Nanobody variants against PqqD

The target is coenzyme PQQ synthesis protein D (PqqD) from Bacillota.

Target sequence: MKIKNGFAKRKIADSNIVVPVGRATNDFNGMITLNDSGSFFWDCLTHETTIDKVVEKVISEYDIDTETAKRDIEKFIKMLEDNNLLEK

Starting nanobody, numbered sequentially along the chain: QVQLQESGGGLVQPGGSLRLSCAASGFTFSEYWMNWVRQAPEKGLEWVSAIDPEGWMMYYKDSVKGRFTVSRDNAKNTLYLQMNSLKPEDAAQYYCAKSESSSFDELDYRGQGTQVTVSS

Folding the sequences together gives this model.
């Protein structure tokens, strides 16, 4: 699974902003911003991966247990699916 | 019972700022998407902004991007909207709404709203 092509994350000032690029610029009429945790999850999903691999990255960067990390990553992925941002 | 209470509206000059609050009770606030919607006189509801249950991702309508910031404090069951660089077209009654879906098509709003008036 990975995030669909056509979006780029930019850090502008202290904000993580997701913008459409290429063909997606004509289909997106709004803006998405991410907090630091959301930005980290986004970055983990920019290339083909699995939930288990993302969990490994999260627990290596944050002091949280595996079960909490898995639950959070699954919620984030569900959110991406519902917004048509995810390629399975 | 679900209760949503909006506050923080008022009268401002163009270019001014306001911060809206929405106090939530009667449901597990941290499990729902929260949204801001607005209604100008004799117009339908317009979706403005949304934030996911964890606050990882914030969505904005194109007409408010870069000017409005949505946030939430799950410990206080409170949703916020920081509105900067206000324009006359932002004048409306503002409501908060919960939704179970990130698709923003079934909004549950019940408060009386808070009025934002931008002097011309």
């Amino acid at each position: 699974m990975k995030i669909k092509n056509g979006f780029a994350k930019r850090k502008i000032a202290d904000s993580n902003i997701v913008v459409p690029v290429g063909r997606a610029t004509n289909d997106f009429n709004g803006m998405i911003t991410l907090n630091d945790s959301g930005s980290f999850f986004w970055d983990c999903l920019t290339h083909e991966t699995t939930i288990d691999k993302v969990v490994e990255k999260v627990i290596s960067e944050y002091d949280i247990d595996t079960e909490t990390a898995k639950r959070d990553i699954e919620k984030f992925i569900k959110m991406l699916e519902d917004n048509n941002l995810l390629e399975k | 019972q679900v209760q949503l209470q909006e506050s923080g509206g008022g009268l401002v000059q163009p270019g001014g700022s306001l911060r809206l609050s929405c106090a939530a009770s009667g449901f597990t606030f941290s499990e729902y998407w929260m949204n801001w919607v607005r209604q100008a006189p004799e117009k339908g509801l317009e979706w403005v902004s949304a934030i996911d249950p964890e606050g990882w991702m914030m969505y904005y309508k194109d007409s408010v991007k870069g000017r409005f910031t949505v946030s939430r404090d799950n410990a206080k069951n409170t949703l916020y909207l920081q509105m900067n660089s206000l324009k006359p077209e932002d004048a409306a009654q503002y409501y908060c709404a919960k939704s179970e879906s990130s698709s923003f098509d079934e909004l549950d709003y019940r408060g009386q709203g808070t009025q934002v008036t931008v002097s011309s």

All structures and changes in binding are computational predictions, and none has been checked by measurement.

Trial 1. Glu54→Asp is predicted to bind about as well as the starting design. Either acid at this CDR2 position forms a salt bridge with target Lys75. The shorter aspartate also avoids a close approach to the like-charged target Asp72, but this brings no evident benefit, and Glu54 stays.

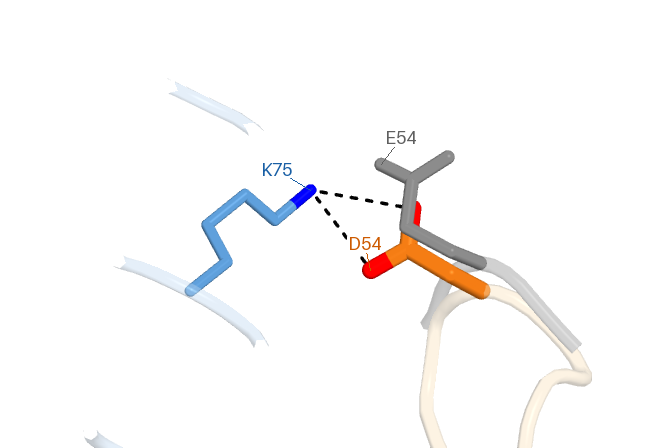
Glu54→Asp beside target Lys75, with the old side chain gray, the new one orange and target residues blue. Throughout, dashed lines are the polar contacts of just the one model drawn; the text goes by what most predictions agree on, which may be fewer bonds.

Trial 2. Gly55→Lys/Trp56→Gln is predicted to bind far worse than the start. Both original CDR2 residues hydrogen-bond through their backbones to target Asn35, and the Trp56 ring lies against target Gly38, Phe41, Asp72, Lys75 and Phe76. The variant cannot be placed reliably on the target. Losing the ring is a plausible cause, though the two replacements are not separated.

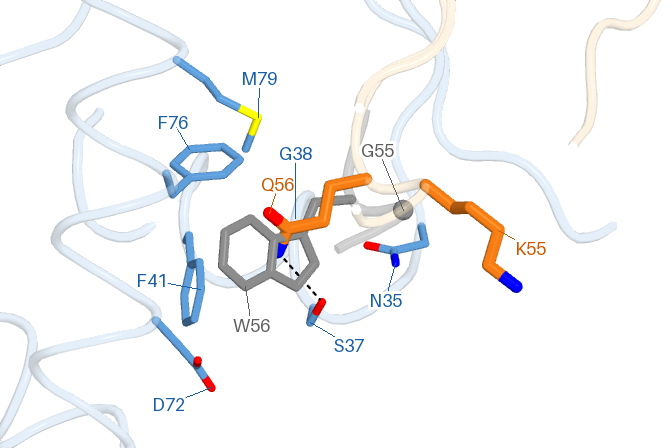
Gly55→Lys/Trp56→Gln with target Asn35, Gly38, Phe41, Asp72 and Phe76.

Trial 3. Trp33→Leu/Met57→Tyr is computed to be strongly unfavorable, so the start remains the best design so far. There, Trp33 in CDR1 touches target Met79, while Met57 in CDR2 sits among target Ile32, Leu34, Trp42, Phe76 and Met79. A rigid, hydroxyl-tipped ring may fit this hydrophobic pocket poorly, but the variant gives no dependable complex, and either replacement could be responsible.

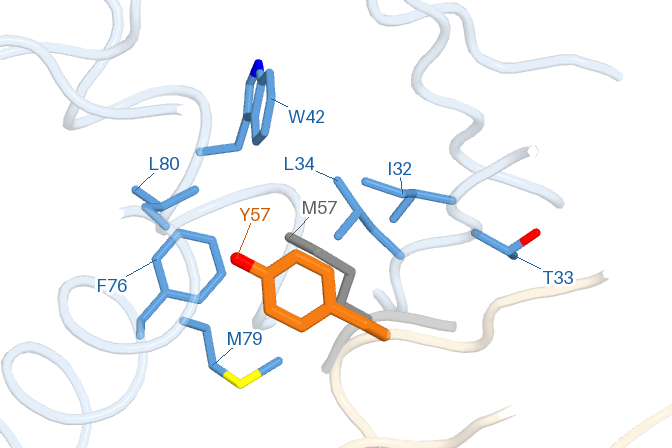
Met57→Tyr among target Ile32, Leu34, Trp42, Phe76 and Met79.

Trial 4. Met58→Phe is inferior to the start by the score. Both versions of this CDR2 residue make a main-chain hydrogen bond with target Thr33 and rest against the target strand at Thr33 and Leu34. The unchanged contacts leave the decline unexplained, and methionine is retained.

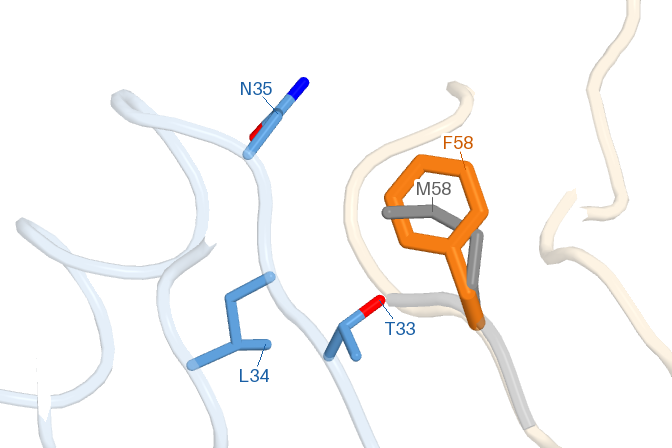
Met58→Phe beside target Thr33, Leu34 and Asn35.

Trial 5. With Gly55→Leu, the nanobody is predicted to bind more tightly and becomes the best design so far. The backbone hydrogen bond to target Asn35 persists, and the new side chain adds no contact that would account for the gain. Leucine allows fewer backbone conformations than glycine, so it may steady CDR2.

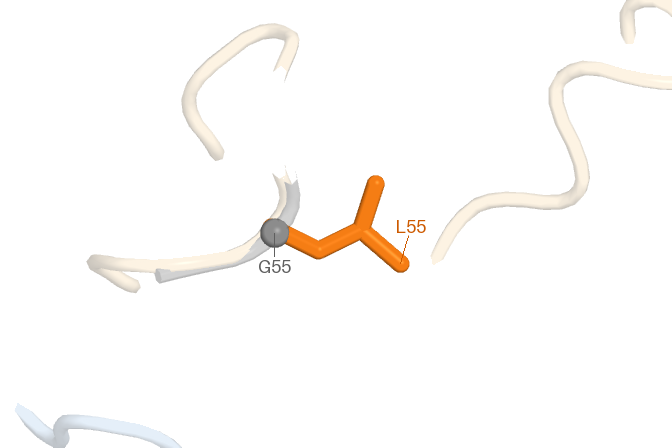
Gly55→Leu, with no target residue near enough to be drawn.

Trial 6. Ser102→Gly/Phe104→Arg is computed to be favorable, and both CDR3 replacements are carried forward with Leu55. Beforehand, Ser102 hydrogen-bonds to target Asn83 and Phe104 has no lasting contact. Afterward, Arg104 bonds to that asparagine, while Gly102 only grazes target Asp82 and Asn83. Binder Met58 also loses contact with target Leu34. A long polar side chain may suit this end of the target helix, but the trial cannot divide the credit.

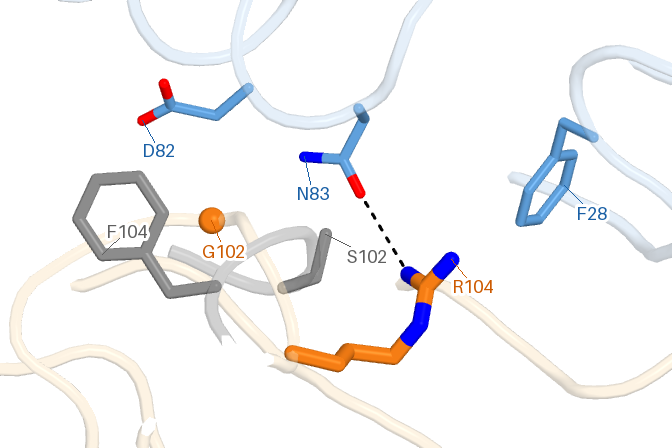
Ser102→Gly/Phe104→Arg near target Phe28, Asp82 and Asn83, with the old binder laid onto the new pose.

Trial 7. Leu55→Tyr is predicted to bind more weakly than the best design so far. The backbone still bonds to target Asn35, so the contacts offer no reason. Leucine stays, and its advantage over both glycine and tyrosine suggests that bulk alone is not what helps.

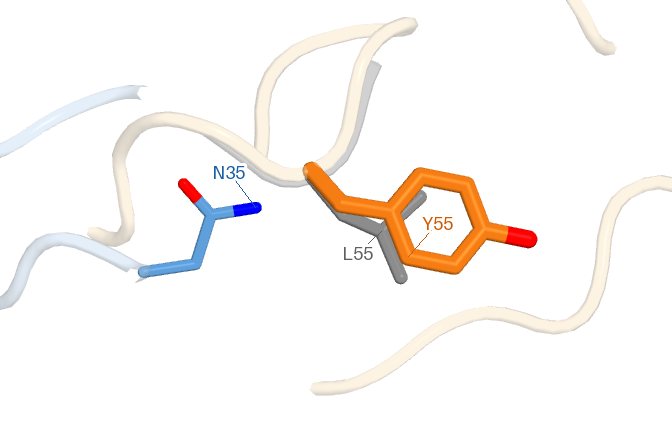
Leu55→Tyr next to target Asn35.

Trial 8. Tyr59→Gly is far inferior by the score. The CDR2 tyrosine lies against target Phe28, Ile32, Asn83 and Leu85, whereas glycine merely brushes target Phe28 and Met31. Other contacts shift too: binder Met57 loses target Phe76, binder Asp62 loses target Asn29, and binder Glu54 approaches the like-charged target Asp72. New contacts from binder Trp33 to target Phe28 and binder Trp56 to target Ser37 do not compensate. The ring probably covers a largely nonpolar patch and helps seat the loop.

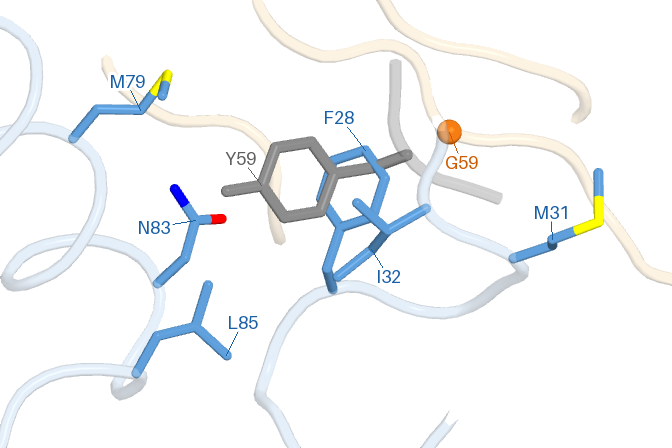
Tyr59→Gly with target Phe28, Met31, Ile32, Asn83 and Leu85.

Trial 9. The Trp33→Arg variant is predicted to bind much more weakly. It trades packing against target Met79 for a hydrogen bond to target Asn83, and binder Met57 gains contact with target Leu80. A charged side chain is probably a poor substitute for an aromatic face beside the nonpolar methionine, even with the added bond.

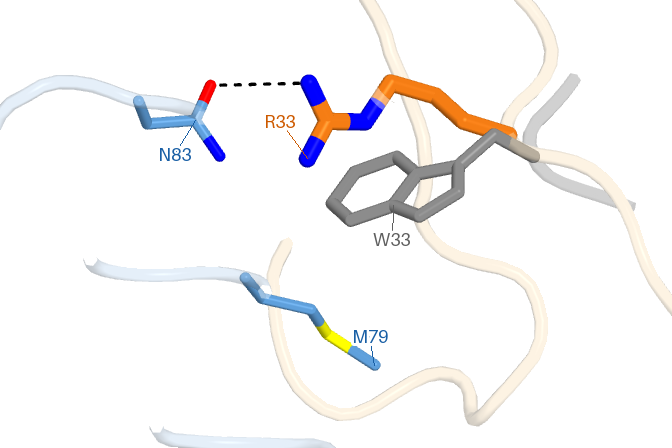
Trp33→Arg beside target Met79 and Asn83.

Trial 10. Met58→Ala/Gly102→Ser is computed to be unfavorable. Ala58 keeps the main-chain bond to target Thr33 but no longer packs against it, while Ser102 regains its hydrogen bond to target Asn83. The lost packing may outweigh the restored bond, or serine may itself be less suitable than glycine. Neither replacement is kept.

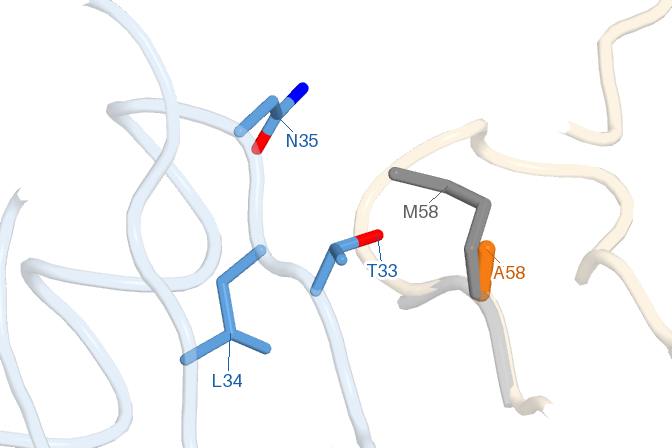
Met58→Ala alongside target Thr33, Leu34 and Asn35.

Trial 11. With Met57→Tyr/Met58→Tyr, the nanobody is predicted to bind far worse. In the best design so far, Met57 reaches target Ile32, Leu34, Phe76 and Met79, and Met58 lies along target Thr33. No trustworthy bound arrangement emerges for the variant. Tyr57 is shared with trial 3, which suggests crowding in the pocket, but an aromatic ring at binder position 58 also carries a cost in trial 4.

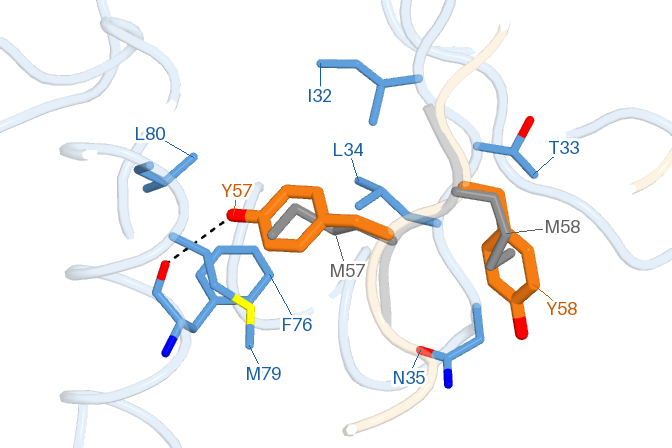
Met57→Tyr/Met58→Tyr with target Ile32, Thr33, Leu34, Phe76 and Met79.

Trial 12. Leu55→Gly/Met58→Ala is inferior by the score. The backbone bonds to target Asn35 and Thr33 survive, and binder Met57 picks up target Trp42, but alanine again gives up the packing against target Thr33. Since the pair also reverses the favorable replacement of trial 5, both changes may contribute.

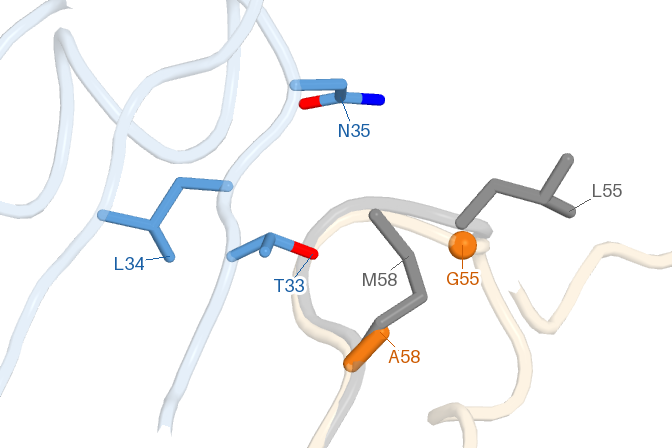
Leu55→Gly/Met58→Ala near target Thr33, Leu34 and Asn35.

Trial 13. Trp33→Tyr is predicted to bind better, and it joins Leu55, Gly102 and Arg104 in the best design so far. Tyrosine preserves the packing against target Met79, and binder Met57 now reaches target Leu80. That extra contact also appears with Arg33, so it cannot explain the gain by itself. A smaller ring may let the pocket fill more fully while keeping the aromatic contact that arginine lacks.

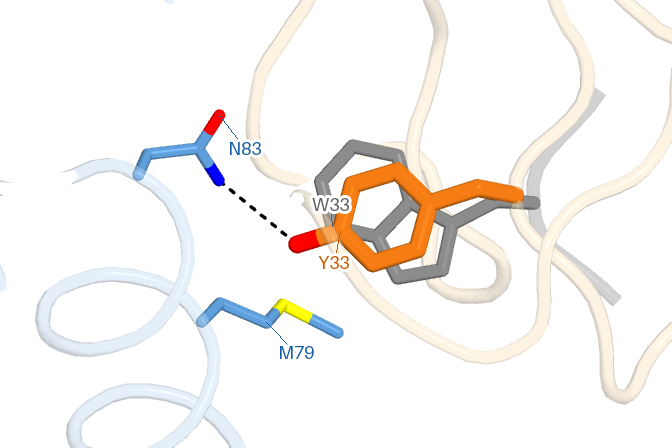
Trp33→Tyr beside target Met79 and Asn83.

Trial 14. Arg104→Gly is computed to be unfavorable. The hydrogen bond to target Asn83 disappears, and glycine makes no persistent contact in its place. This single replacement supports a contribution from the arginine side chain, although added flexibility in CDR3 could also matter.

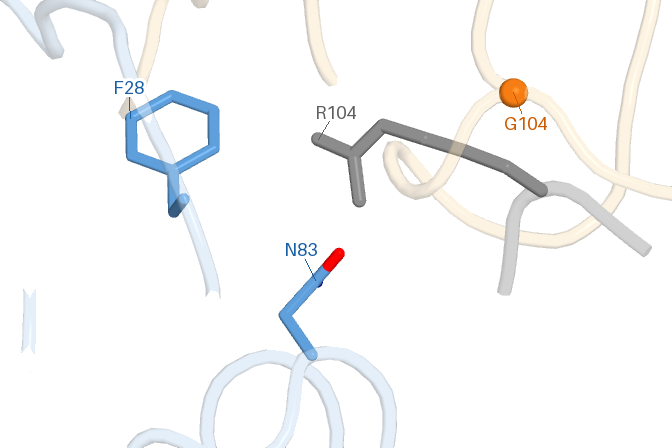
Arg104→Gly near target Phe28 and Asn83.

Trial 15. After Met57→Val, the nanobody is predicted to bind far more weakly. Methionine touches target Ile32, Leu34, Phe76, Met79 and Leu80, of which valine retains only Leu34 and Met79. Binder Tyr59 gains contact with target Met79, while binder Arg104 loses its bond to target Asn83. Valine is hydrophobic but short and branched, so the pocket appears to need reach as well as nonpolar character.

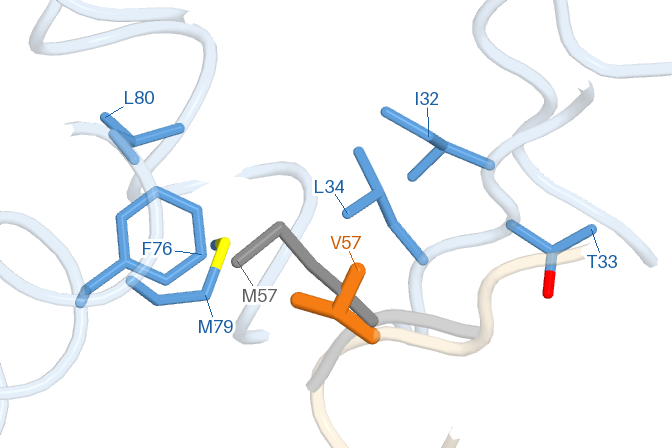
Met57→Val among target Ile32, Leu34, Phe76, Met79 and Leu80.

Trial 16. Trp56→Asn/Gly102→His is far inferior by the score. Trp56 in the best design so far spans target Gly38, Phe41, Asp72, Lys75, Phe76 and Met79, whereas Gly102 hardly meets the target. The variant's position on the target is too uncertain for contacts to be read. Loss of the tryptophan seems the likelier cause, though histidine may add to it.

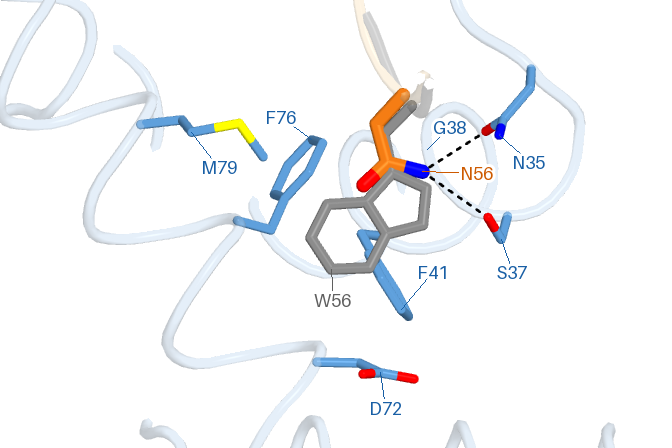
Trp56→Asn with target Asn35, Gly38, Phe41, Phe76 and Met79.

Trial 17. Trp56→Ala is predicted to bind much worse. Again no reliable complex forms in the model, and this time only the tryptophan is replaced. Alanine could in principle keep the main-chain bond to target Asn35, so the result points to the broad indole ring, lodged against the target helices, as an anchor.

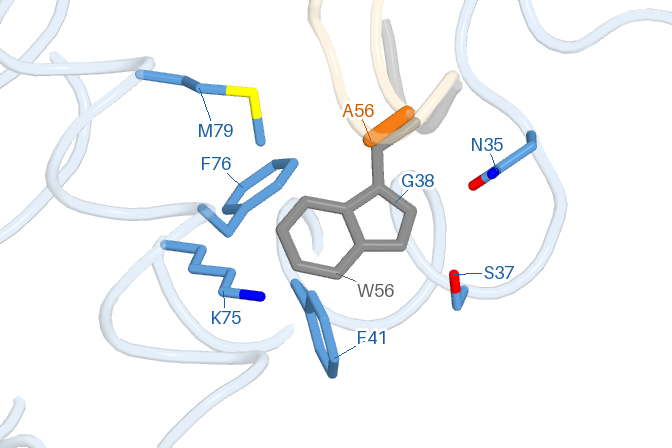
Trp56→Ala with target Asn35, Gly38, Phe41, Lys75 and Phe76.

Trial 18. Ser103→Pro is computed to be unfavorable. This CDR3 serine only skims target Asp82, while proline rests against target Asn83. The added contact does not explain the decline. Proline restricts the backbone and removes an amide hydrogen, either of which might disturb the loop.

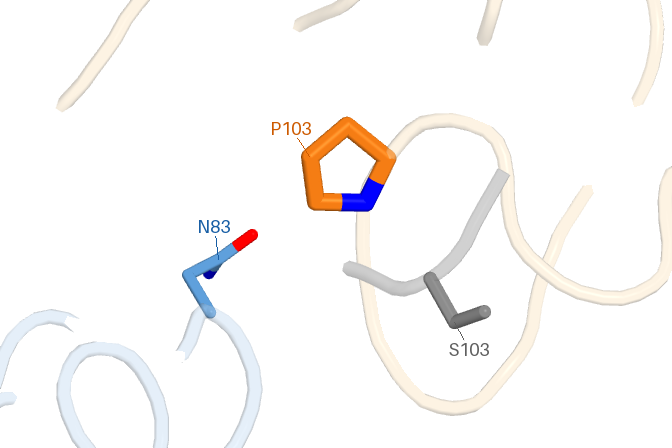
Ser103→Pro near target Asn83, with the old binder laid onto the new pose.

Trial 19. Met58→Ala/Arg104→Lys is predicted to bind more weakly. Alanine holds the main-chain bond to target Thr33 without the packing, and lysine does not sustain arginine's hydrogen bond to target Asn83. Positive charge alone seems insufficient for that contact, though the cost cannot be assigned to either replacement.

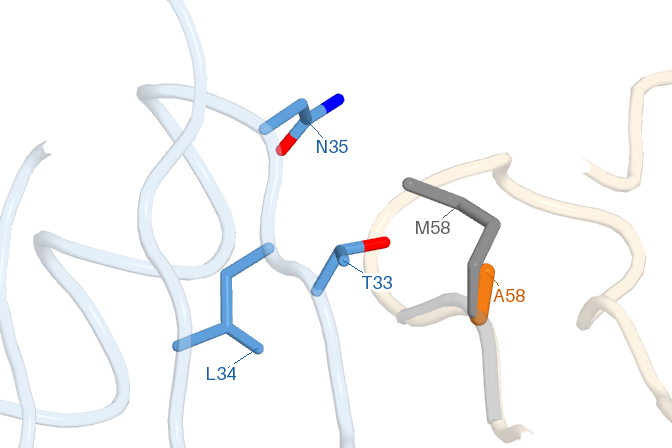
Met58→Ala next to target Thr33, Leu34 and Asn35.

The best design overall comes from trial 13. It carries Trp33→Tyr/Gly55→Leu/Ser102→Gly/Phe104→Arg, has a confidently modelled interface, and is predicted to bind far better than the start.

Final sequence: QVQLQESGGGLVQPGGSLRLSCAASGFTFSEYYMNWVRQAPEKGLEWVSAIDPELWMMYYKDSVKGRFTVSRDNAKNTLYLQMNSLKPEDAAQYYCAKSESGSRDELDYRGQGTQVTVSS

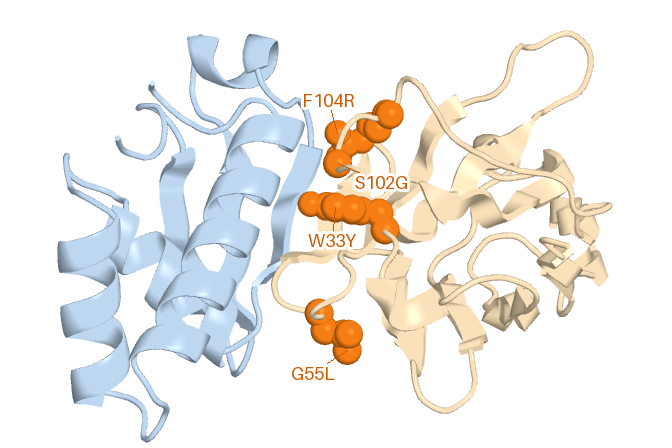
The whole final complex, with the target pale blue, the binder pale orange and side chains that differ from the start as orange spheres.

The predictions favor a binder whose CDR2 carries most of the interface. Main-chain hydrogen bonds from binder residues 56, 58 and 60 run along target Asn35, Thr33 and Met31. Around that pairing, they favor a broad tryptophan ring at 56 against target Phe41 and Phe76, a long, flexible methionine at 57 in the hydrophobic pocket, and a tyrosine at 59 over target Phe28 and Ile32. The smaller side chains tried at these positions all bring large predicted losses.

At the edges, the favored binder residues are tyrosine at 33 against target Met79, leucine at 55, methionine at 58, and arginine at 104 reaching target Asn83, alongside a glycine at 102 whose own effect is not isolated. Either acid serves at 54, opposite target Lys75. The predictions argue against Arg33, Gly55 or Tyr55, Phe58, Pro103 and Gly104 in the binder. Tyr57, Ala58 and Lys104 also look best avoided, with less certainty because they appear only in paired replacements.